# Substitutions in an antibody Fv modelled against a Knr4/Smi1-like protein

The binder covered a surface of loops, short helices and strands on a Knr4/Smi1-like domain-containing protein from Pseudomonadota, where acidic side chains lay beside an aromatic patch. All structures and effects on binding were computed from a model's assessment of the interface, and none was measured.

Target: MPWRFCRILAQLTKHKQSMNNLIQMLLSIKNPANHFIERPELIQGYTEDEIKQIEQKYHFPIHGQFKEFLMIMGKCSGGLLLGDDVYLYRDAIDTYYFSNISNMEIQEDPDCQEFIKKMGNIHLVEKKYFVLAGINEHRFQYFMLLENKNDIIYEWDTDTDEVKEFGTLFDFLKYYRKITTSQITGENNHAFERLTTGRLL

Starting Fv: VH: EVQLVESGGNLVQPGGSLRLSCEVSGFTVSRHRMSWVRQAPGQGLEWLSIITRSGQTYYAESVKDRFTISRPDSKNTLYLQMNSLRAEDTGTYFCARRKRGFGGSTMVWGQGTTVTVSS VL: DIQMTQSPSSLSASVGDRVTITCQASQDIGFALNWYQQKPGKAPKLLIYGANLLHTGVSSKFSGSGSGTHFTLTISSLQPEDIATYYCQQGVRLPSSFGGGTKVEIK

Predicted starting complex, target first:
Amino acid sequence: MPWRFCRILAQLTKHKQSMNNLIQMLLSIKNPANHFIERPELIQGYTEDEIKQIEQKYHFPIHGQFKEFLMIMGKCSGGLLLGDDVYLYRDAIDTYYFSNISNMEIQEDPDCQEFIKKMGNIHLVEKKYFVLAGINEHRFQYFMLLENKNDIIYEWDTDTDEVKEFGTLFDFLKYYRKITTSQITGENNHAFERLTTGRLL
Amino acid sequence: EVQLVESGGNLVQPGGSLRLSCEVSGFTVSRHRMSWVRQAPGQGLEWLSIITRSGQTYYAESVKDRFTISRPDSKNTLYLQMNSLRAEDTGTYFCARRKRGFGGSTMVWGQGTTVTVSS
Amino acid sequence: DIQMTQSPSSLSASVGDRVTITCQASQDIGFALNWYQQKPGKAPKLLIYGANLLHTGVSSKFSGSGSGTHFTLTISSLQPEDIATYYCQQGVRLPSSFGGGTKVEIK
């Protein structure tokens, strides 16, 4: 019993060190116009078992930087990432845009045929993806292709229908920290919870 | 900052014609899907027309063959040509930019211009 | 064409009341349901998109729920500035369709 707890504690300590590295990186980058009061002590991630439950619930693999991110802060961002832009942290939805119906206008719009070809697959609507965030009144939408075994985030400019590789997930998180503004301070506990609580489970 | 400003609403007789304009700032009209929506007095919203980025046009059944949407590139302006006007065309006409997203399409609206069709 | 049926057509409630408005689509639209607020003499303003995603700068007193064909808009605590007509709209397919609207008033 005690030796098993020592090994469990060592595993938890290693996990906390990984959390601190990502959290320290994000804390070092904040837009001065972002007035949201951060509470890093409330940051909470999913356990390994919870990650498996999410994979089963949504039928998609979780690996790489996305897995690390969810295990560090997927349950609560502590205010470092806000649900107005980063869709994981909303209080309402437990599914994110896996349905082909939400892309129906893309399929039927002749202006989007080049976009569909650029994705290397004319069936973009049928590909599994996770929509991570929307920025600039949701003009720029950021998503990952769930079946790829990499950390690539794509940017969709919904005004032009151009899609490009943005970078890795961690590249996007740093970018978000640089550009995000907020007039909401989050001093009210209800407003804080609404904007910072992950809902994948 | 994105702005849409409609103009050209007026009093006209049945059977008359009118052209509405929508001047925009903060974006290029031809790079977006643009729509017209109307609202009869005390009534709900009725979608009328859209022009796509490639210039394809679509119309609601109620205005098909009478109304024409256009966007000459030289003016950064959306137009709605309304012919054969009827009393039921009375209302406030809004210009809108139709935005795509993974959650479907949404609209960004102008303030509207009022059209009255009466004898 | 997708028909949007909104209810009630009007309601009156007291300041501080929780208000719920419903919208039903004639076909499955997934999450592609928008809610707009229109105050008298003004243009519609986007509140909720994607069924439950709050538009930037909109008060958290507004929330949306639902998927498929049945959707709700909730105002958690009605205030005088919330007097308006609320419209749902499907964002899936042309032609765009709106619900008939719900006029919200204070008693």
């Amino acid at each position: 019993m005690p030796w098993r707890f020592c090994r469990i504690l060592a595993q938890l300590t290693k996990h906390k060190q990984s959390m601190n590295n990502l959290i320290q990186m994000l804390l070092s980058i904040k837009n001065p116009a972002n007035h949201f009061i951060e509470r890093p002590e409330l940051i909470q991630g999913y356990t390994e078992d919870e990650i498996k439950q999410i994979e089963q619930k949504y039928h998609f693999p979780i690996h790489g930087q996305f897995k690390e991110f969810l295990m560090i802060m997927g349950k609560c961002s502590g205010g470092l990432l806000l649900g107005d832009d980063v869709y994981l942290y909303r209080d309402a939805i437990d599914t994110y845009y896996f349905s082909n119906i939400s892309n129906m206008e893309i399929q039927e719009d002749p202006d989007c045929q080049e976009f569909i070809k650029k994705m290397g697959n004319i069936h973009l609507v049928e590909k599994k993806y996770f929509v991570l965030a929307g920025i600039n009144e949701h003009r720029f939408q950021y998503f990952m292709l769930l079946e790829n075994k990499n950390d690539i985030i794509y940017e969709w400019d919904t005004d032009t229908d151009e899609v490009k590789e943005f970078g890795t997930l961690f590249d996007f998180l740093k970018y978000y920290r640089k550009i995000t503004t907020s007039q909401i301070t989050g001093e009210n506990n209800h407003a804080f919870e609404r904007l910072t609580t992950g809902r994948l489970l | 900052e994105v702005q849409l400003v409609e103009s050209g609403g007026n009093l006209v007789q049945p059977g008359g014609s009118l052209r509405l304009s929508c001047e925009v700032s903060g974006f290029t009209v031809s790079r977006h899907r643009m729509s017209w929506v109307r609202q009869a007095p005390g009534q709900g919203l009725e979608w009328l027309s859209i022009i796509t980025r490639s210039g394809q046009t679509y119309y609601a059944e109620s205005v098909k063959d009478r109304f024409t949407i256009s966007r000459p590139d030289s003016k950064n302006t959306l137009y709605l040509q309304m012919n054969s006007l009827r009393a039921e065309d009375t209302g406030t006409y809004f210009c809108a930019r139709r935005k795509r997203g993974f959650g479907g399409s949404t609209m960004v609206w102008g303030q509207g211009t009022t059209v009255t069709v009466s004898s | 064409d997708i028909q949007m049926t909104q209810s009630p057509s009007s309601l009156s409630a007291s300041v501080g009341d929780r208000v719920t408005i419903t919208c039903q689509a004639s076909q499955d639209i997934g999450f592609a349901l928008n809610w707009y607020q229109q105050k008298p003499g003004k243009a519609p303003k986007l509140l909720i998109y994607g069924a439950n995603l709050l538009h930037t700068g909109v008060s958290s007193k507004f929330s949306g729920s639902g998927s498929g064909t049945h959707f709700t808009l909730t105002i958690s605590s009605l205030q005088p500035e919330d007097i308006a007509t609320y419209y749902c709209q499907q964002g899936v397919r042309l032609p765009s369709s709106f619900g008939g609207g719900t006029k919200v008033e204070i008693k």

Numbering is sequential along each chain. Binder residues are marked heavy or light, and unmarked residues belong to the target. Each variant was built on and compared with the reference, the best design up to that point.

## Heavy G101L, heavy G103D and light L53V

These substitutions were evaluated together, and the predicted effect on binding was unfavorable. In CDR-H3, heavy G101 had grazed Q141, W156 and T158, while heavy G103 had no stable partner. Light L53 had rested against R90 and Y97. The variant could not be placed reliably. Replacing the glycines may have restricted the loop, and valine may have been too short.

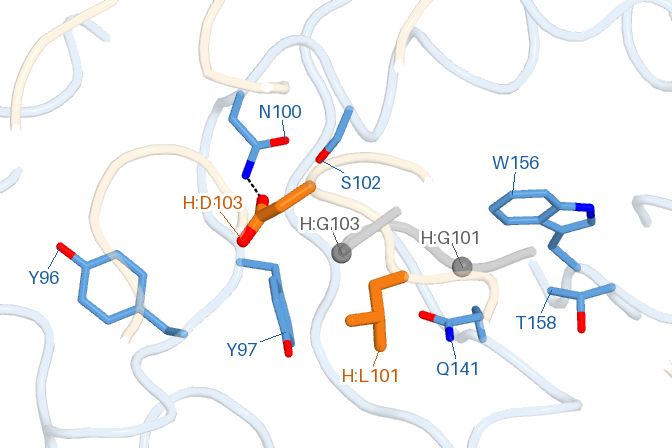
Heavy G101L and G103D near Q141, W156 and T158, with old side chains gray, new ones orange and target residues blue. Dashes in these pictures mark polar contacts in a single prediction; only those that persist from model to model count as bonds in the text.

## Heavy R33W and light V92I

Carrying these substitutions, the Fv was predicted to bind about as well as the reference. Heavy R33 had only brushed D109, whereas tryptophan lay against P110 and D111. Light position 92 exchanged M104 for E105. Heavy R53 lost its packing with D111 and T160, possibly offsetting the gain, and the reference was kept.

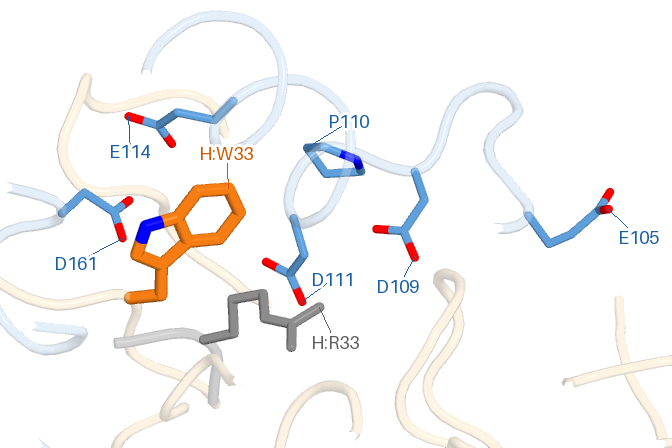
Heavy R33W beside D109, P110 and D111.

## Heavy F102T, light F31Y and light L53I

With these substitutions, predicted affinity decreased. Heavy F102 had nestled among Y129, V131, Q141, F143 and W156, a largely hydrophobic pocket that a small, polar threonine would be unlikely to fill. Light F31 had skimmed T95, and light L53 had met R90 and Y97. No dependable binding mode emerged to separate the effects.

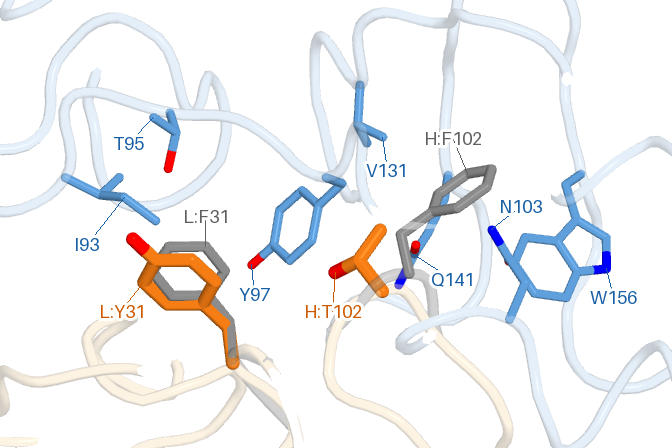
Heavy F102T and light F31Y, overlaid on the earlier pose, with V131, Q141, W156 and T95.

## Light G91R and light R93N

The computed verdict on this CDR-L3 pair was unfavorable. Light R93 had formed a salt bridge with E108, which neutral asparagine cannot reproduce. Light G91 had been in marginal contact with E105. The new geometry was too uncertain to show whether arginine there could compensate.

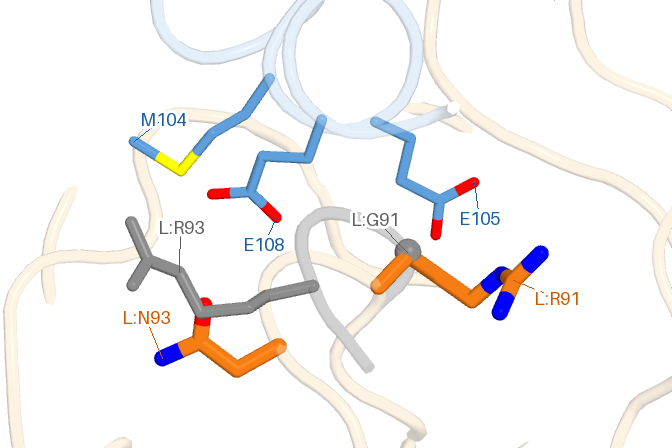
Light R93N and G91R, overlaid on the earlier pose, near M104, E105 and E108.

## Light N52D and light V92T

An Fv bearing this pair was modelled as a weaker binder. Light N52 had lain against A92 and I93, and light V92 against M104. The model settled on no clear arrangement, but added charge and polarity plausibly suited these nonpolar neighbors poorly.

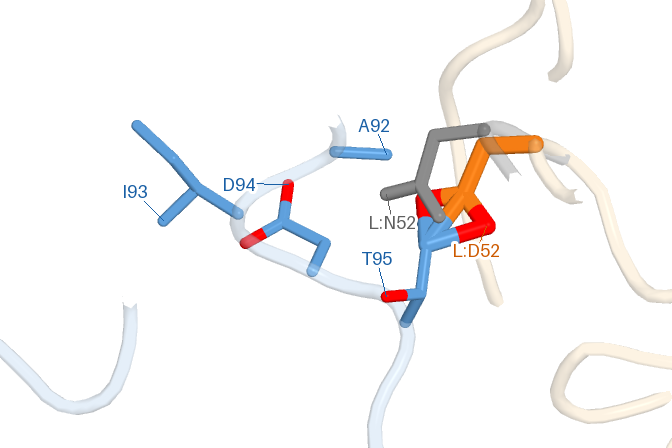
Light N52D beside A92, I93 and D94.

## Heavy R33Q and light V92L

Affinity was expected to increase with these substitutions. Heavy Q33 hydrogen-bonded to D111, replacing arginine's glancing contact with D109. Light L92 kept M104 and also reached E105. Elsewhere, heavy R98 gained a salt bridge with D109, and heavy R53 lost its packing with T160. A better-placed polar group and a longer aliphatic side chain may both have helped. This variant became the reference.

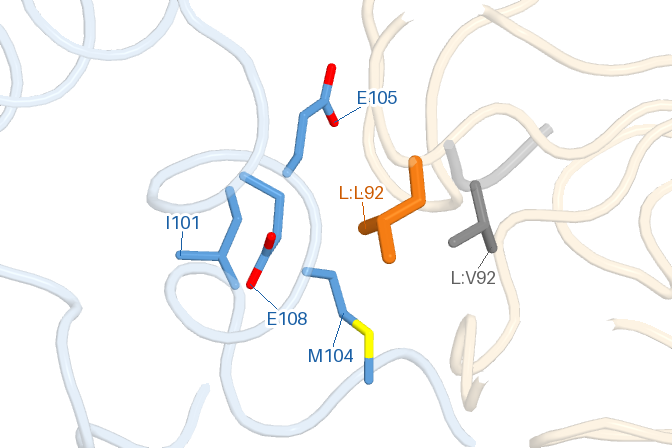
Light V92L next to M104 and E105.

## Heavy K99E and heavy R100W

The predicted effect of this pair was strongly unfavorable. Heavy K99 had hydrogen-bonded to the E137 backbone and leaned on R139, while heavy R100 had paired with D161. The variant had no trustworthy placement. Removing positive charge and adding negative charge probably conflicted with this acidic surface.

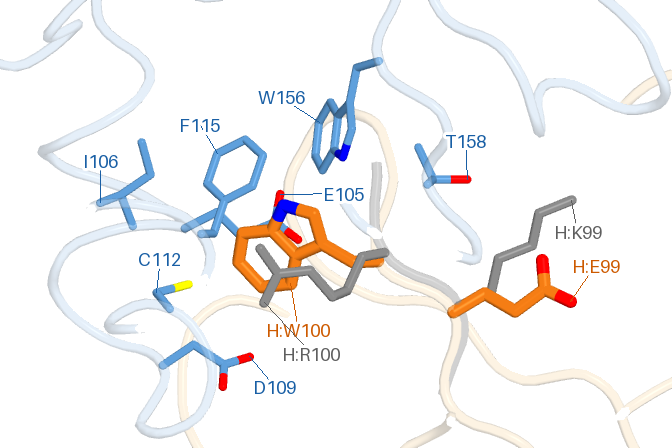
Heavy R100W and K99E, overlaid on the earlier pose, near D109, C112 and W156.

## Heavy R97K, heavy R98K and heavy F102M

With these CDR-H3 substitutions, the Fv was predicted to bind more weakly. Heavy R97 and R98 had formed salt bridges with D159 and D109, respectively, and heavy F102 had filled the aromatic pocket. The new contacts could not be resolved. Lysine preserves charge, so the cost may have come from altered salt-bridge geometry or from losing the rigid ring.

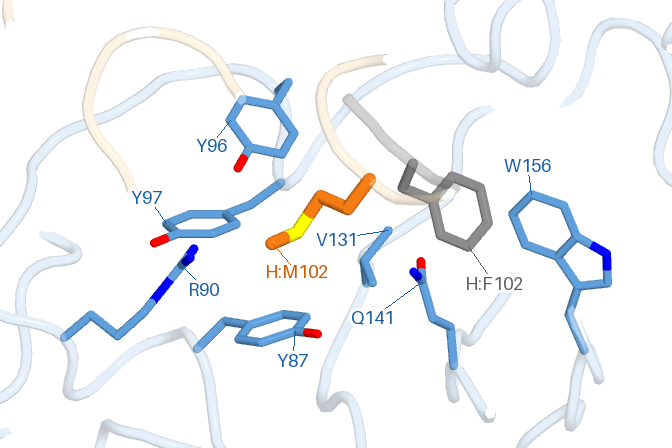
Heavy F102M with V131, Q141 and W156.

## Heavy H32N, heavy S54T and light F31Y

Predicted affinity stayed about level with these substitutions. Heavy N32 retained little of histidine's contact with D159. Heavy T54 made a backbone hydrogen bond to D111, which serine had only grazed. Light Y31 hydrogen-bonded to T95 and met Y96, where phenylalanine had lacked a stable partner. Gains and losses may have cancelled, and none of the substitutions was retained.

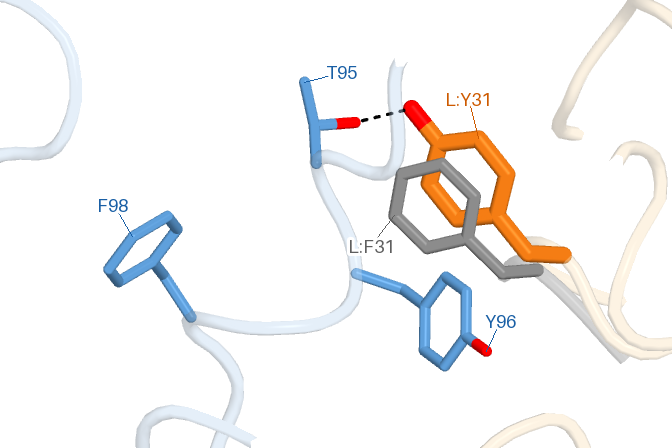
Light F31Y beside T95 and Y96.

## Heavy R53N and heavy R100G

This pair was computed to be unfavorable for binding. Heavy R53 had formed salt bridges with D111 and D161, and heavy R100 with D161. Neither replacement carries a charge, and the complex could not be modelled with confidence, consistent with a need for cations near these aspartates.

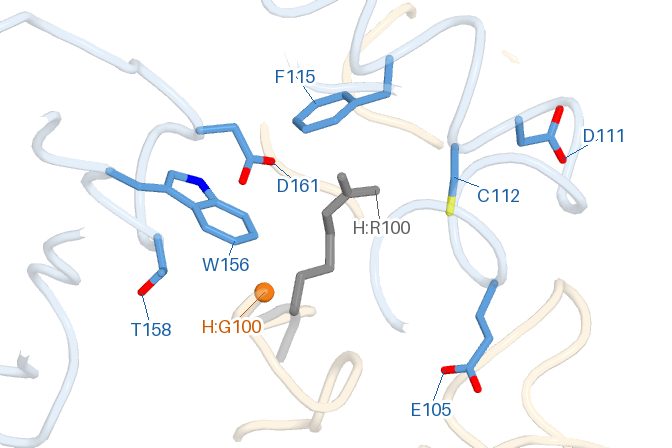
Heavy R100G near D111, W156 and D161.

## Heavy T52L, heavy R53K and heavy G103F

Carrying these substitutions, the Fv was predicted to be a stronger binder. Heavy L52 settled against P110, which threonine had scarcely reached. Heavy K53 gave up the salt bridge with D111 but kept the packing and backbone hydrogen bond there, along with the salt bridge to D161. Heavy F103 met Y87 and V131, where glycine had made no lasting contact. The likely benefit was added hydrophobic contact with the positive charge preserved. This variant became the reference.

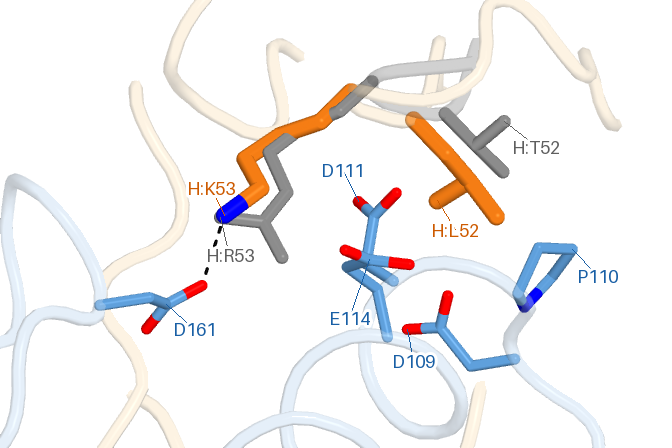
Heavy R53K and T52L beside P110, D111 and D161.

## Heavy K99S and light H55Q

Modelled affinity fell with this pair. Heavy S99 lost lysine's hydrogen bond to the E137 backbone and found no other partner, presumably being too short. Light position 55 traded packing against E137 for a hydrogen bond to H138, and heavy R100 gained contact with C112. These gains apparently did not cover the looser hold on E137.

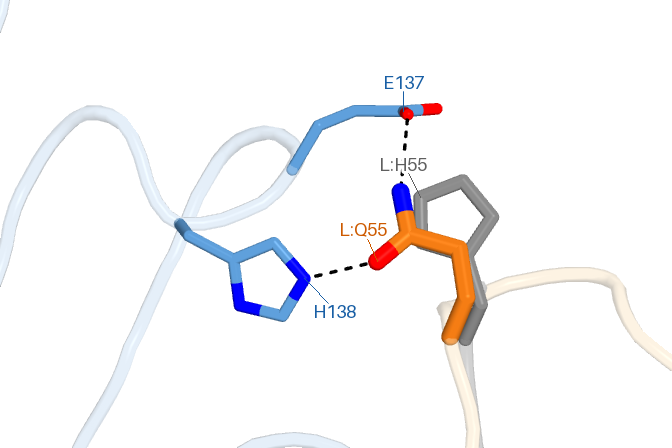
Light H55Q next to E137 and H138.

## Heavy F102L, light N52W and light G91Y

The prediction for these substitutions was strongly unfavorable. Heavy L102 still occupied the pocket and added contacts with S102. Light W52 met F98 in place of asparagine's contacts with R90 and A92, while light Y91, previously an unengaged glycine, merely brushed E105. The Fv shifted, bringing heavy R100 to D109 and W156 but separating light Y49 from H138 and light L53 from R90. The added light-chain bulk may have caused that displacement.

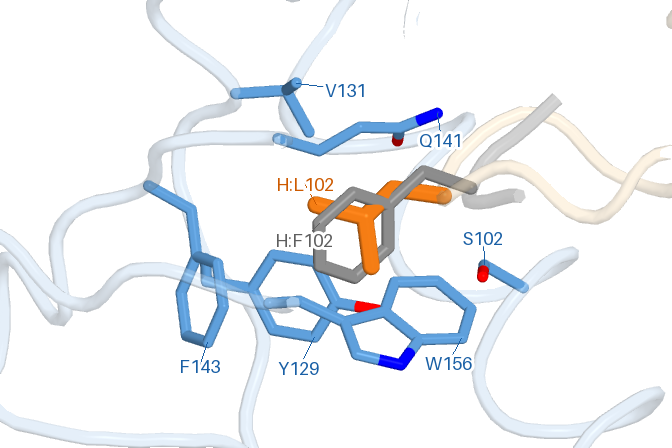
Heavy F102L among Y129, V131, F143 and W156.

## Heavy R97Y and light L54E

This pair gave a binder predicted to be weaker than the reference. Heavy position 97 only skimmed D159, both before and after. Light E54 turned faint contacts into a backbone hydrogen bond with R90 and a salt bridge with R194, while heavy K99 and R100 gained R139 and C112, respectively. The contacts did not explain the decline, although both substitutions made the Fv less positive.

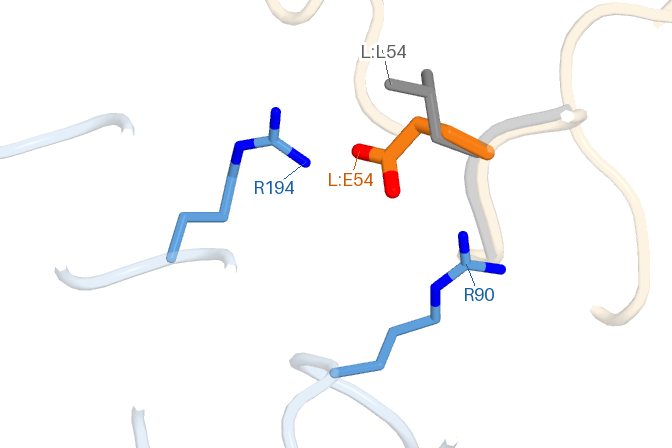
Light L54E beside R90 and R194.

## Heavy L52G and heavy F102Y

With these substitutions, affinity was expected to decrease. Heavy G52 lost most of leucine's contact with P110, although heavy I50 moved against that proline. Heavy Y102 left Y129, F143 and W156 and hydrogen-bonded to S99 and the backbones of Y96 and Y97, suggesting that its hydroxyl favored a more polar site. Heavy R100 gained a salt bridge with D109, and light N52 lost A92.

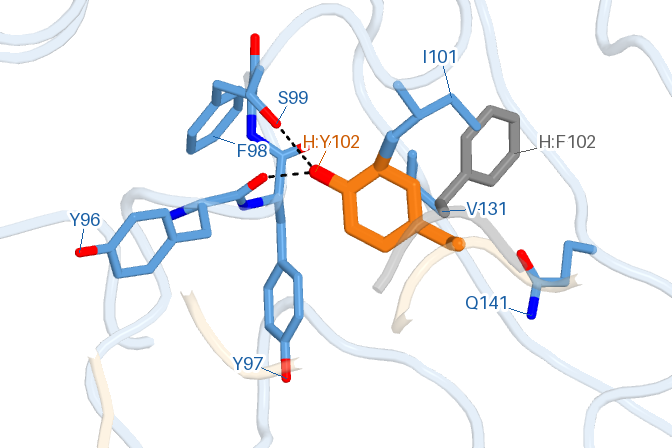
Heavy F102Y with Y96, Y97, S99 and V131.

## Heavy R98K and light Y49M

The computed effect of this pair was roughly neutral. Heavy K98 formed a salt bridge with E105, whereas arginine had only grazed D109 in the reference. In the framework, light M49 lay against H138 as tyrosine had, and light N52 lost A92. Both positions appeared tolerant of these replacements, but the reference was unchanged.

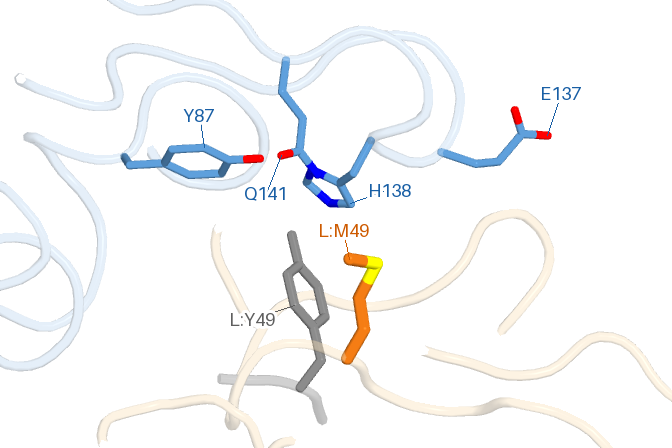
Light Y49M near Y87, E137 and H138.

## Heavy R31S and heavy G101H

Bearing this pair, the Fv was modelled as a stronger binder. Heavy position 31 remained at the fringe of D159. Heavy H101 lay against Q141 and made a backbone hydrogen bond to Q107, replacing glycine's slight contacts with M104 and W156. The Fv shifted, with light S60 gaining a backbone hydrogen bond to R194 and light N52 losing A92. The contacts pointed to histidine as the likelier contributor, though it was not tested alone. Both substitutions were retained.

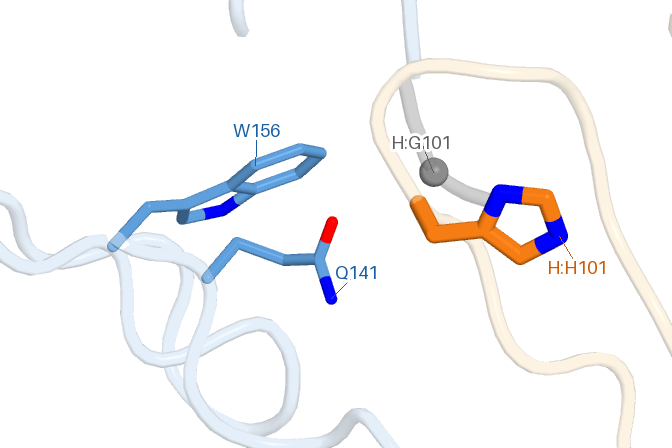
Heavy G101H beside Q141 and W156.

## The resulting design

The best design combined heavy R31S, R33Q, T52L, R53K, G101H and G103F with light V92L. It was predicted to bind far better than the starting Fv, with moderate confidence in its interface.

Final Fv: VH: EVQLVESGGNLVQPGGSLRLSCEVSGFTVSSHQMSWVRQAPGQGLEWLSIILKSGQTYYAESVKDRFTISRPDSKNTLYLQMNSLRAEDTGTYFCARRKRHFFGSTMVWGQGTTVTVSS VL: DIQMTQSPSSLSASVGDRVTITCQASQDIGFALNWYQQKPGKAPKLLIYGANLLHTGVSSKFSGSGSGTHFTLTISSLQPEDIATYYCQQGLRLPSSFGGGTKVEIK

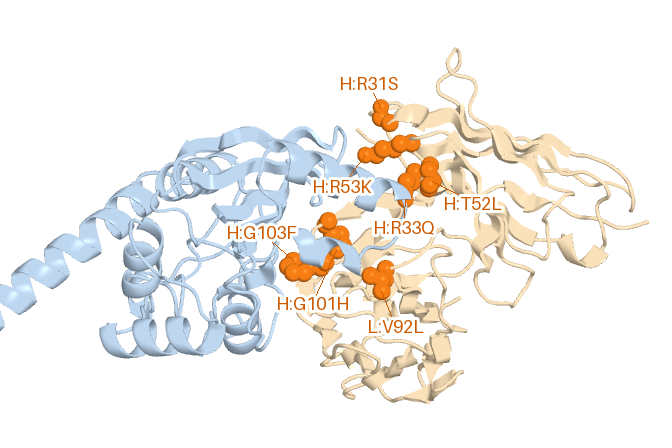
The final complex, with the target pale blue, the binder pale orange and side chains differing from the start as orange spheres.

## What the predictions favored at this surface

Because substitutions were always combined, preferences at single positions remained inferences. The predictions favored phenylalanine at heavy 102, in the pocket of Y129, V131, Q141, F143 and W156. Every variant replacing it fared worse. Beside it, they favored histidine at heavy 101 against Q141 and phenylalanine at heavy 103 against Y87, Y96 and V131.

The acidic residues were best matched by cations: lysine or arginine at heavy 53 and arginine at heavy 100 for D161, and arginine at heavy 97 for D159 and at light 93 for E108. Heavy K99 supplied the reach to the E137 backbone. Positive charge was not needed everywhere, since the best design had serine at heavy 31 and glutamine at heavy 33, the latter hydrogen-bonding to D109 and D111. Leucine suited heavy 52 against P110, light 53 against Y87 and R90, and light 92 near M104 to I106.

The predictions argued against adding acidic residues, removing the cations that engaged the target, and placing large side chains at light 52 or 91. New hydrogen bonds or salt bridges alone did not ensure better predicted binding.